The target is 7,8-dihydroneopterin aldolase from Actinomycetes, an enzyme of folate biosynthesis. Its site is largely helical, with an acidic stretch (Glu60, Asp63, Glu64), a nonpolar patch (Ala66, Ala67, Ile68, Ala70), His87 and Ser90 on a neighbouring helix, and Glu72 in a loop.

Target sequence: MGGDVPGTIELKGLTVHGHHGVYENERAQGQAFVVDVSLEVDLQKSIASDEVGDTVHYGELADELAAIVAGEPVKLIETLTSRLLDHCLSSPLVQAATVTVHKPHAPIPHAFGDVAVTLSGRRS

The binder is a nanobody, numbered sequentially rather than by an antibody scheme. Its starting sequence is: QVQLQESGGGLVQPGGSLRLSCAASGLISRIIAMSWYRQAPGKERELVATTFPRSGGTQYADSVKGRFTISRDNAKNTVSLQMNSLKPEDTAVYYCNLADKDSGYVENYWGQGTQVTVSS

The predicted pose of the binder on its target:
């Protein structure tokens, strides 16, 4: 009678060259963006079936997220993060998602380790 | 390499409909995404719709949700954009984009664009 096996699938450190930013040199030359994704998924069916079709195919997801990051530039990383989040939530197996986009080489005239934006959402 | 050819643009009255088509040809390895973008005069190019052939997912800009539908003919590597309830704000050059993965690299290909004008 128990049905759910709640689980998390994570894709961390997906590094993609992209041209997002407000400055001309950022948009012309680009820089590395790092994406972390955490997906809330009910894993009951995939554990029982051992079939890739019953779970999130994280290799294909990585390709699709990378295509978004390498695609048409936006100005703000929160805009990029929102597009990545929407894509994660479009998968019918994903109940909730959290996406972080890192811009570690942001053109900030100070010493820093990282700049990142995190957005979370739930399938409606 | 990969060549994209858009068609279906034109002049239409507000409230009307158009269907854009984009055919991909050439050496295609593995399509990751096919998209429509648009650029109005004096504005930056913006994403309109994307389809992801392997997952079946789609994305739409908020301004077109419920009015535009992206679809794909898998057999012909053709993507279409059905545009209903057109508004003057939809006036732009519409570009097809294809993201293709070959040997671990993703390449983006662009068409030359097709003009859509919504005017009374």
């Amino acid at each position: 009678m128990g049905g759910d096996v709640p689980g998390t699938i994570e894709l961390k450190g997906l590094t993609v060259h992209g041209h997002h930013g407000v400055y001309e040199n950022e948009r012309a030359q680009g820089q590395a963006f790092v994406v972390d994704v955490s997906l809330e998924v009910d894993l009951q069916k995939s554990i029982a079936s051992d079939e890739v079709g019953d779970t999130v195919h994280y290799g294909e997801l990585a390709d699709e997220l990378a295509a978004i990051v390498a695609g048409e530039p936006v100005k703000l990383i929160e805009t990029l993060t929102s597009r990545l989040l929407d894509h994660c939530l479009s998968s019918p197996l994903v109940q909730a998602a959290t996406v972080t986009v890192h811009k570690p080489h942001a053109p900030i005239p100070h010493a820093f380790g990282d700049v990142a934006v995190t957005l979370s959402g739930r399938r409606s | 390499q990969v060549q994209l050819q858009e068609s279906g643009g034109g002049l239409v009255q507000p409230g009307g409909s158009l269907r854009l088509s984009c055919a991909a040809s050439g050496l295609i390895s593995r399509i990751i995404a096919m998209s429509w973008y648009r650029q109005a005069p004096g504005k930056e190019r913006e994403l309109v719709a994307t389809t992801f052939p392997r997952s079946g997912g789609t994305q739409y800009a908020d301004s077109v949700k419920g009015r535009f539908t992206i679809s794909r003919d898998n057999a012909k590597n053709t993507v279409s954009l059905q545009m209903n309830s057109l508004k003057p704000e939809d006036t732009a050059v519409y570009y097809c984009n294809l993201a293709d993965k070959d040997s671990g690299y993703v390449e983006n290909y662009w068409g030359q664009g097709t003009q859509v004008t919504v005017s009374s």

All structures and changes in binding here come from a computer model's assessment of each variant, and none is measured. Each step modifies the template, meaning the best design so far. Substituted residues are always the binder's, and the partners they contact are the target's.

Step 1. What happens when Phe52 is changed to Leu in CDR2?

Prediction: The variant is predicted to bind worse. Phe52 rests against the target's Glu64, Ile68 and His87, and with Leu the model cannot place the binder reliably. Leucine is also hydrophobic, so the ring's size and flat shape probably matter.

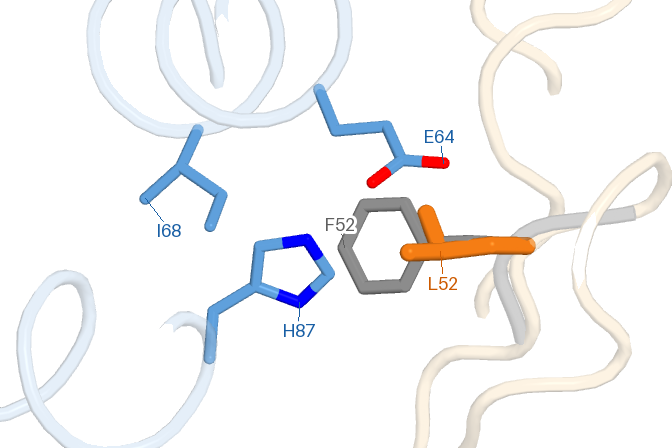
Phe52 to Leu is overlaid on the template's pose near Glu64, Ile68 and His87, with the old side chain gray, the new one orange and target residues blue. Each close-up shows one of several predicted models, with close polar atoms joined by dashes; the text counts only contacts that most of the models share.

Step 2. How does the binder respond to Phe52 to Gln with Arg54 to Asn, both in CDR2?

Prediction: It is predicted to bind more weakly, and its position is uncertain. The ring is gone, along with the charge that lets Arg54 form a salt bridge with Glu60. Either loss could be responsible.

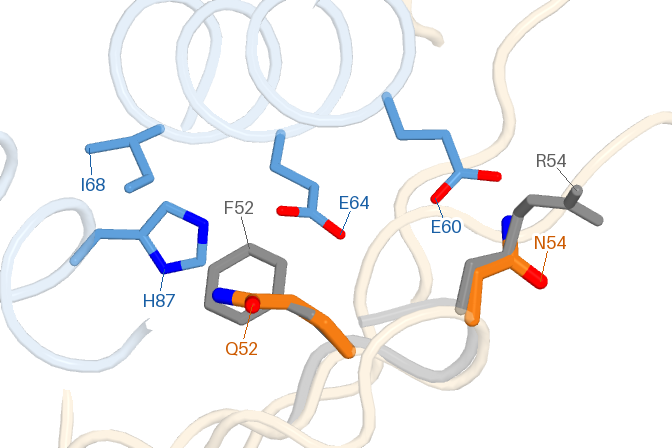
Phe52 to Gln and Arg54 to Asn are overlaid on the template's pose near Glu60, Glu64, Ile68 and His87.

Step 3. What if Phe52 to Gln is paired with Gly57 to Gln in the same loop?

Prediction: This pair is predicted to bind worse, with no dependable pose. Gly57 only grazes Ser90, and whatever a longer side chain offers there apparently cannot replace the ring's packing.

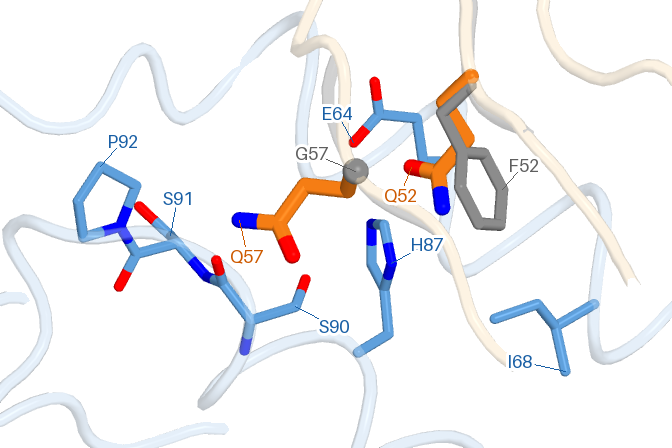
Phe52 to Gln and Gly57 to Gln are overlaid on the template's pose near Glu64, Ile68, His87 and Ser90.

Step 4. What follows from Arg54 to Lys and Ser55 to Asp in CDR2?

Prediction: The variant is predicted to bind more weakly and has no settled placement. Lysine keeps the charge that pairs with Glu60. Ser55, however, hydrogen-bonds to Glu64, and Asp would bring like charges together, a plausible but unisolated cause.

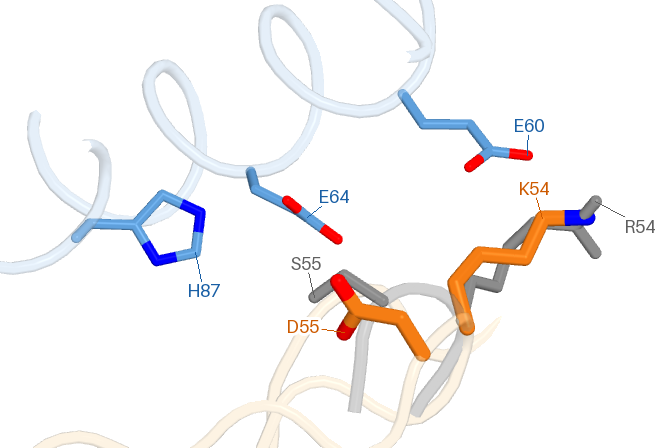
Arg54 to Lys and Ser55 to Asp are shown with Glu60, Glu64 and His87.

Step 5. How do Ile32 to Asn in CDR1 and Phe52 to Thr fare together?

Prediction: The binder is predicted to bind worse, and the model is unsure where it sits. Ile32 lies against Asp63, Glu64 and Ala67, so two hydrophobic residues covering the same helix become smaller or more polar, probably weakening the packing.

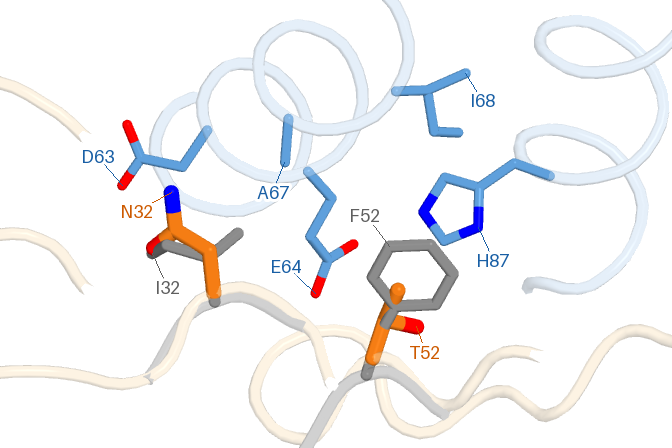
Ile32 to Asn and Phe52 to Thr are overlaid on the template's pose near Asp63, Glu64, Ala67, Ile68 and His87.

Step 6. What does Gln59 to Leu do in CDR2?

Prediction: It is predicted to bind better and becomes the template. Gln59 touches His87 and hydrogen-bonds to the backbone of Arg83. Leucine gives up that bond and packs against Asp86 and His87, while the binder's Trp110 gains contact with Glu72. The added packing seems to outweigh the lost bond.

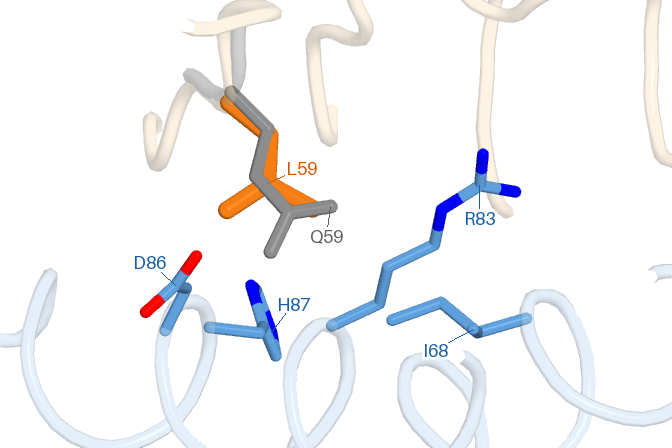
Gln59 to Leu is shown with Ile68, Arg83, Asp86 and His87.

Step 7. What comes of Phe52 to His, Ser55 to Gly, Gly57 to Lys and, in CDR3, Val106 to Ile?

Prediction: The combination is predicted to bind far worse, without a trustworthy pose. Histidine is a smaller, more polar ring, and glycine lacks the hydroxyl that Ser55 offers Glu64. Gly57 and Val106 only brush Ser90 and Ala67, respectively. No single substitution can be blamed.

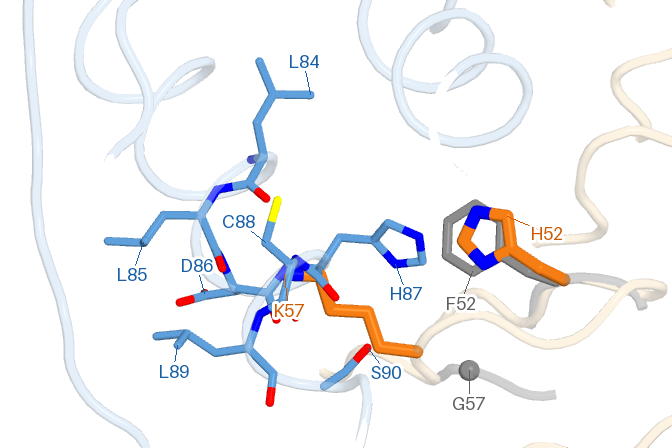
Phe52 to His and Gly57 to Lys are overlaid on the template's pose near Asp86, His87 and Ser90.

Step 8. What is the effect of Gly57 to Arg alone?

Prediction: The variant is predicted to bind about as well, and the template stays. Arginine forms a salt bridge with Glu64, hydrogen-bonds to Ser90 and lies against His87, Ser90 and Ser91. Meanwhile, the binder's Ser55 loses its backbone hydrogen bond to Glu64, and its Leu59 leaves Asp86. Gains and losses may cancel.

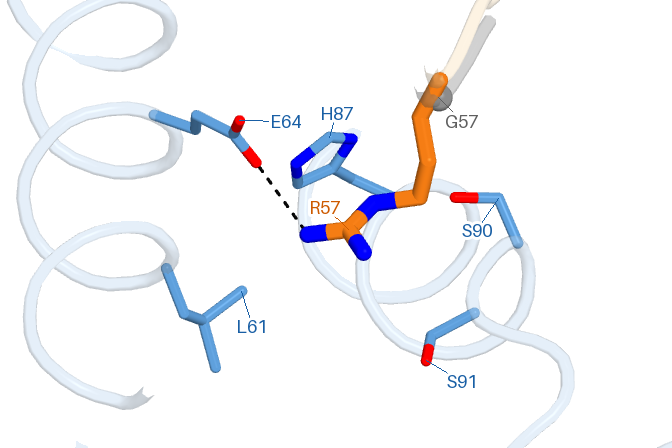
Gly57 to Arg is shown with Glu64, His87, Ser90 and Ser91.

Step 9. What if Gly57 to Arg comes with Leu59 to Glu?

Prediction: Together they are predicted to bind more tightly, and both enter the template. Glu59 replaces leucine's packing with a hydrogen bond to His87. Arg57 again reaches Glu64, Ser90 and Ser91, and now hydrogen-bonds to His87 and its backbone.

The pose shifts. The binder's Arg54 moves its salt bridge from Glu60 to Asp63 and its Val106 meets Ala70, while its Ile32 leaves Glu64 and its Leu47 leaves Arg83. Comparison with step 8 suggests that Glu59 helps when Arg57 is present, perhaps by letting the loop settle differently.

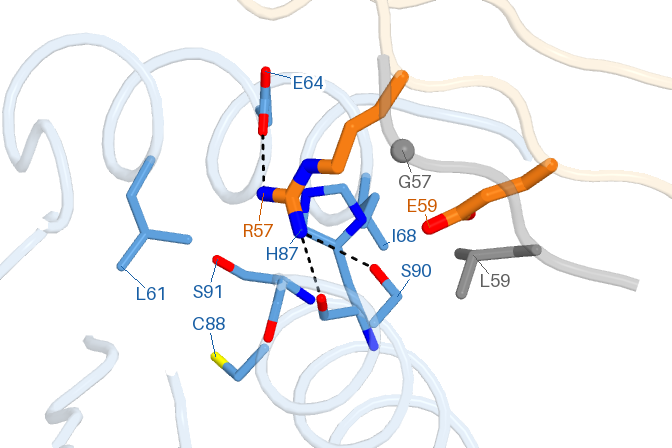
Gly57 to Arg and Leu59 to Glu are shown with Glu64, His87, Ser90 and Ser91.

Step 10. What results from Ile32 to Phe, Arg54 to Gln, Arg57 to Tyr and Glu59 to Val?

Prediction: This variant is predicted to bind much more weakly and cannot be positioned with confidence. It removes the charges that pair with Asp63 and Glu64, drops Glu59's bond to His87, and puts a bulkier group where Ile32 meets Asp63 and Ala67. Any of these may contribute.

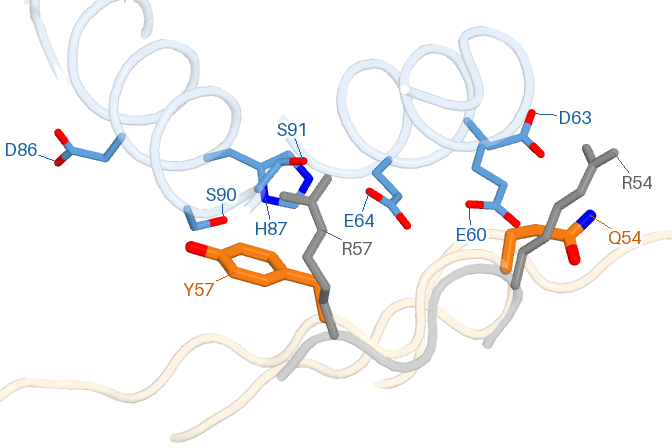
Arg57 to Tyr and Arg54 to Gln are overlaid on the template's pose near Glu60, Asp63, Glu64, His87 and Ser90.

Step 11. How does the binder fare with Phe52 to Tyr and Arg54 to Gly?

Prediction: It is predicted to bind better, and both substitutions carry forward. Tyrosine keeps a ring against Glu64 and His87 but loses Ile68. Glycine gives up Arg54's salt bridge with Asp63 and its hydrogen bond to the target's His57, and only skims Glu60. These losses do not explain the gain, but they suggest that Arg54 is dispensable here.

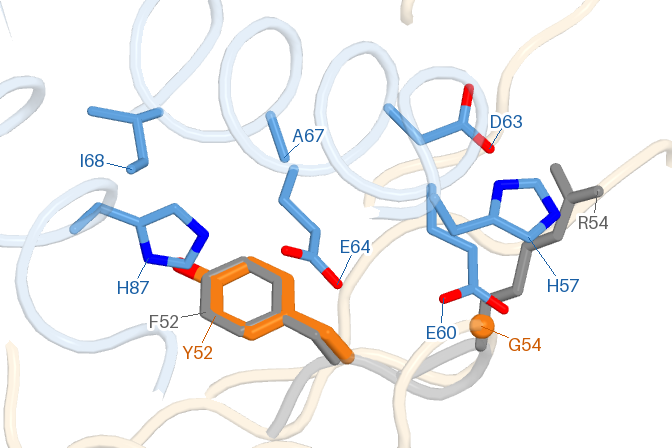
Phe52 to Tyr and Arg54 to Gly are shown with the target's His57, Glu60, Asp63, Glu64, Ile68 and His87.

Step 12. What about Arg30 to Asn in CDR1 with Val106 to Gly?

Prediction: The pair is predicted to bind far worse, leaving the pose in doubt. Asparagine cannot keep Arg30's salt bridge with Asp63, and glycine has no side chain to cover Ala70 as Val106 does. One or both contacts probably help anchor the binder.

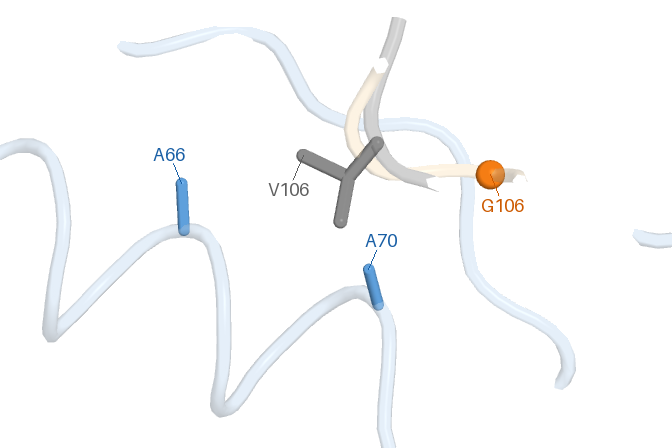
Val106 to Gly is shown with Ala66 and Ala70.

Step 13. What happens with Tyr52 to Phe and Glu59 to Leu, plus Lys101 to Leu and Glu107 to Val in CDR3?

Prediction: The variant is predicted to bind more tightly and becomes the template. Phe52 regains Ile68, while Leu59 loses the bond to His87 and has no lasting partner. Lys101 and Glu107 have no stable contacts in the previous template; Leu101 just reaches Asp63, and Val107 gains none.

In the binder's framework, Tyr37 and Leu47 gain backbone-mediated hydrogen bonds with the target's Glu72, and Leu47 also packs against it, while Arg45 loses its salt bridge there. The restored packing and this rearrangement may help, but no substitution can be credited alone.

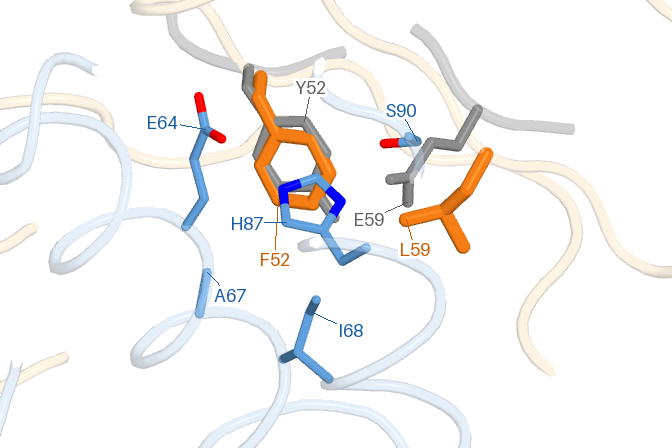
Tyr52 to Phe and Glu59 to Leu are shown with Glu64, Ala67, Ile68, His87 and Ser90.

Step 14. What do Arg57 to Pro and, in CDR3, Asn108 to Gly do?

Prediction: They yield a variant predicted to bind much more weakly, with no reliable placement. Proline cannot reproduce arginine's bonds to Glu64, His87 and Ser90, and may distort the loop. Asn108's hydrogen bond to the backbone of Ala70 is also at stake.

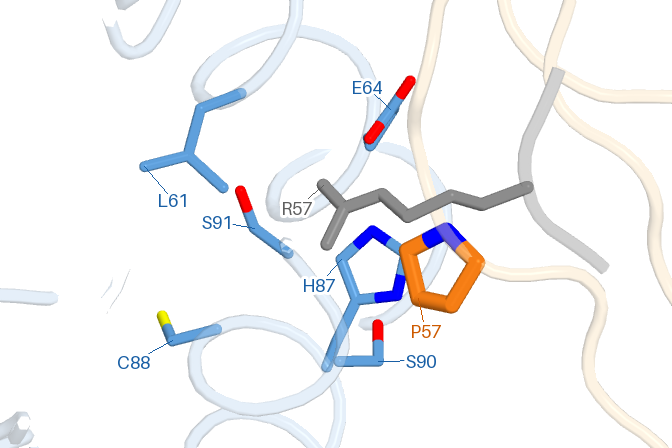
Arg57 to Pro is overlaid on the template's pose near Glu64, His87, Ser90 and Ser91.

Step 15. What is the result of Phe52 to Gln with Ser55 to His?

Prediction: The binder is predicted to bind far worse, and its position is unresolved. Glutamine removes the ring from Glu64, Ile68 and His87, and histidine may be too large to hydrogen-bond to Glu64 as Ser55 does.

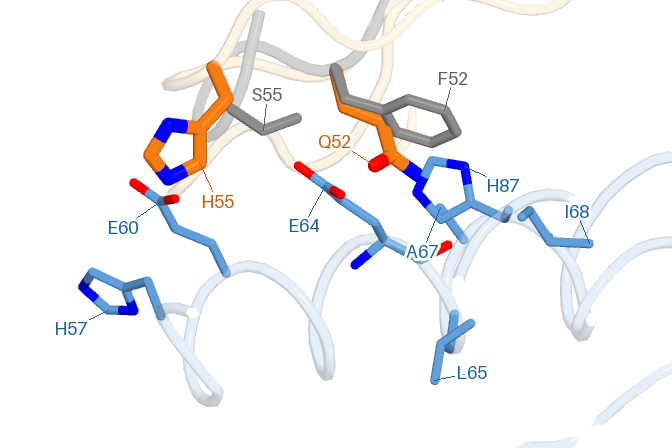
Phe52 to Gln and Ser55 to His are overlaid on the template's pose near Glu64, Ile68 and His87.

The best design is the template from step 13, which has a confidently modelled interface and is predicted to bind far better than the start. It carries Arg54 to Gly, Gly57 to Arg, Gln59 to Leu, Lys101 to Leu and Glu107 to Val.

Final sequence: QVQLQESGGGLVQPGGSLRLSCAASGLISRIIAMSWYRQAPGKERELVATTFPGSGRTLYADSVKGRFTISRDNAKNTVSLQMNSLKPEDTAVYYCNLADLDSGYVVNYWGQGTQVTVSS

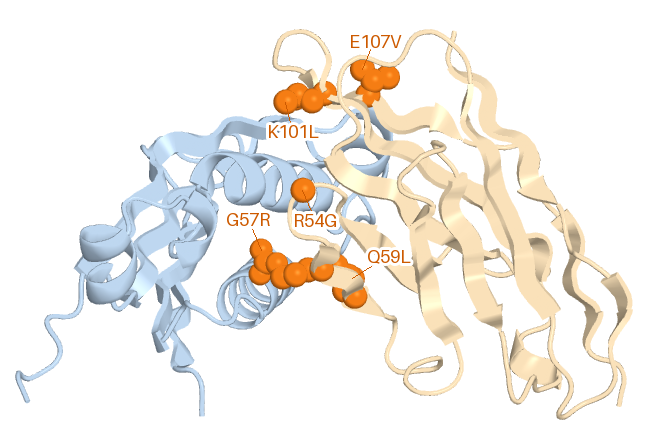
The final complex is shown with the target pale blue, the binder pale orange and side chains that differ from the start as orange spheres.

Against this target, the predictions favor a large aromatic ring at binder position 52, either Phe or Tyr, with Phe also reaching the target's Ile68. They favor Ser55 and Arg57 facing Glu64, with the arginine extending to His87 and Ser90, although adding it alone brings no gain. The best design also keeps Arg30 paired with Asp63, the aliphatic Ile32 and Val106 on the alanine-rich patch, and Asn108 at the backbone of Ala70. Its framework holds the target's Glu72 through Tyr37 and Leu47, and Arg27 through Glu44.

Position 54 can do without a charge, and position 59 accepts Leu or Glu depending on its neighbours. The predictions argue against smaller or non-aromatic residues at 52. On the weaker evidence of combined substitutions, they also discourage acidic or bulky residues at 55, Pro or Tyr at 57, and stripping away the side-chain contacts at 30, 32, 106 and 108.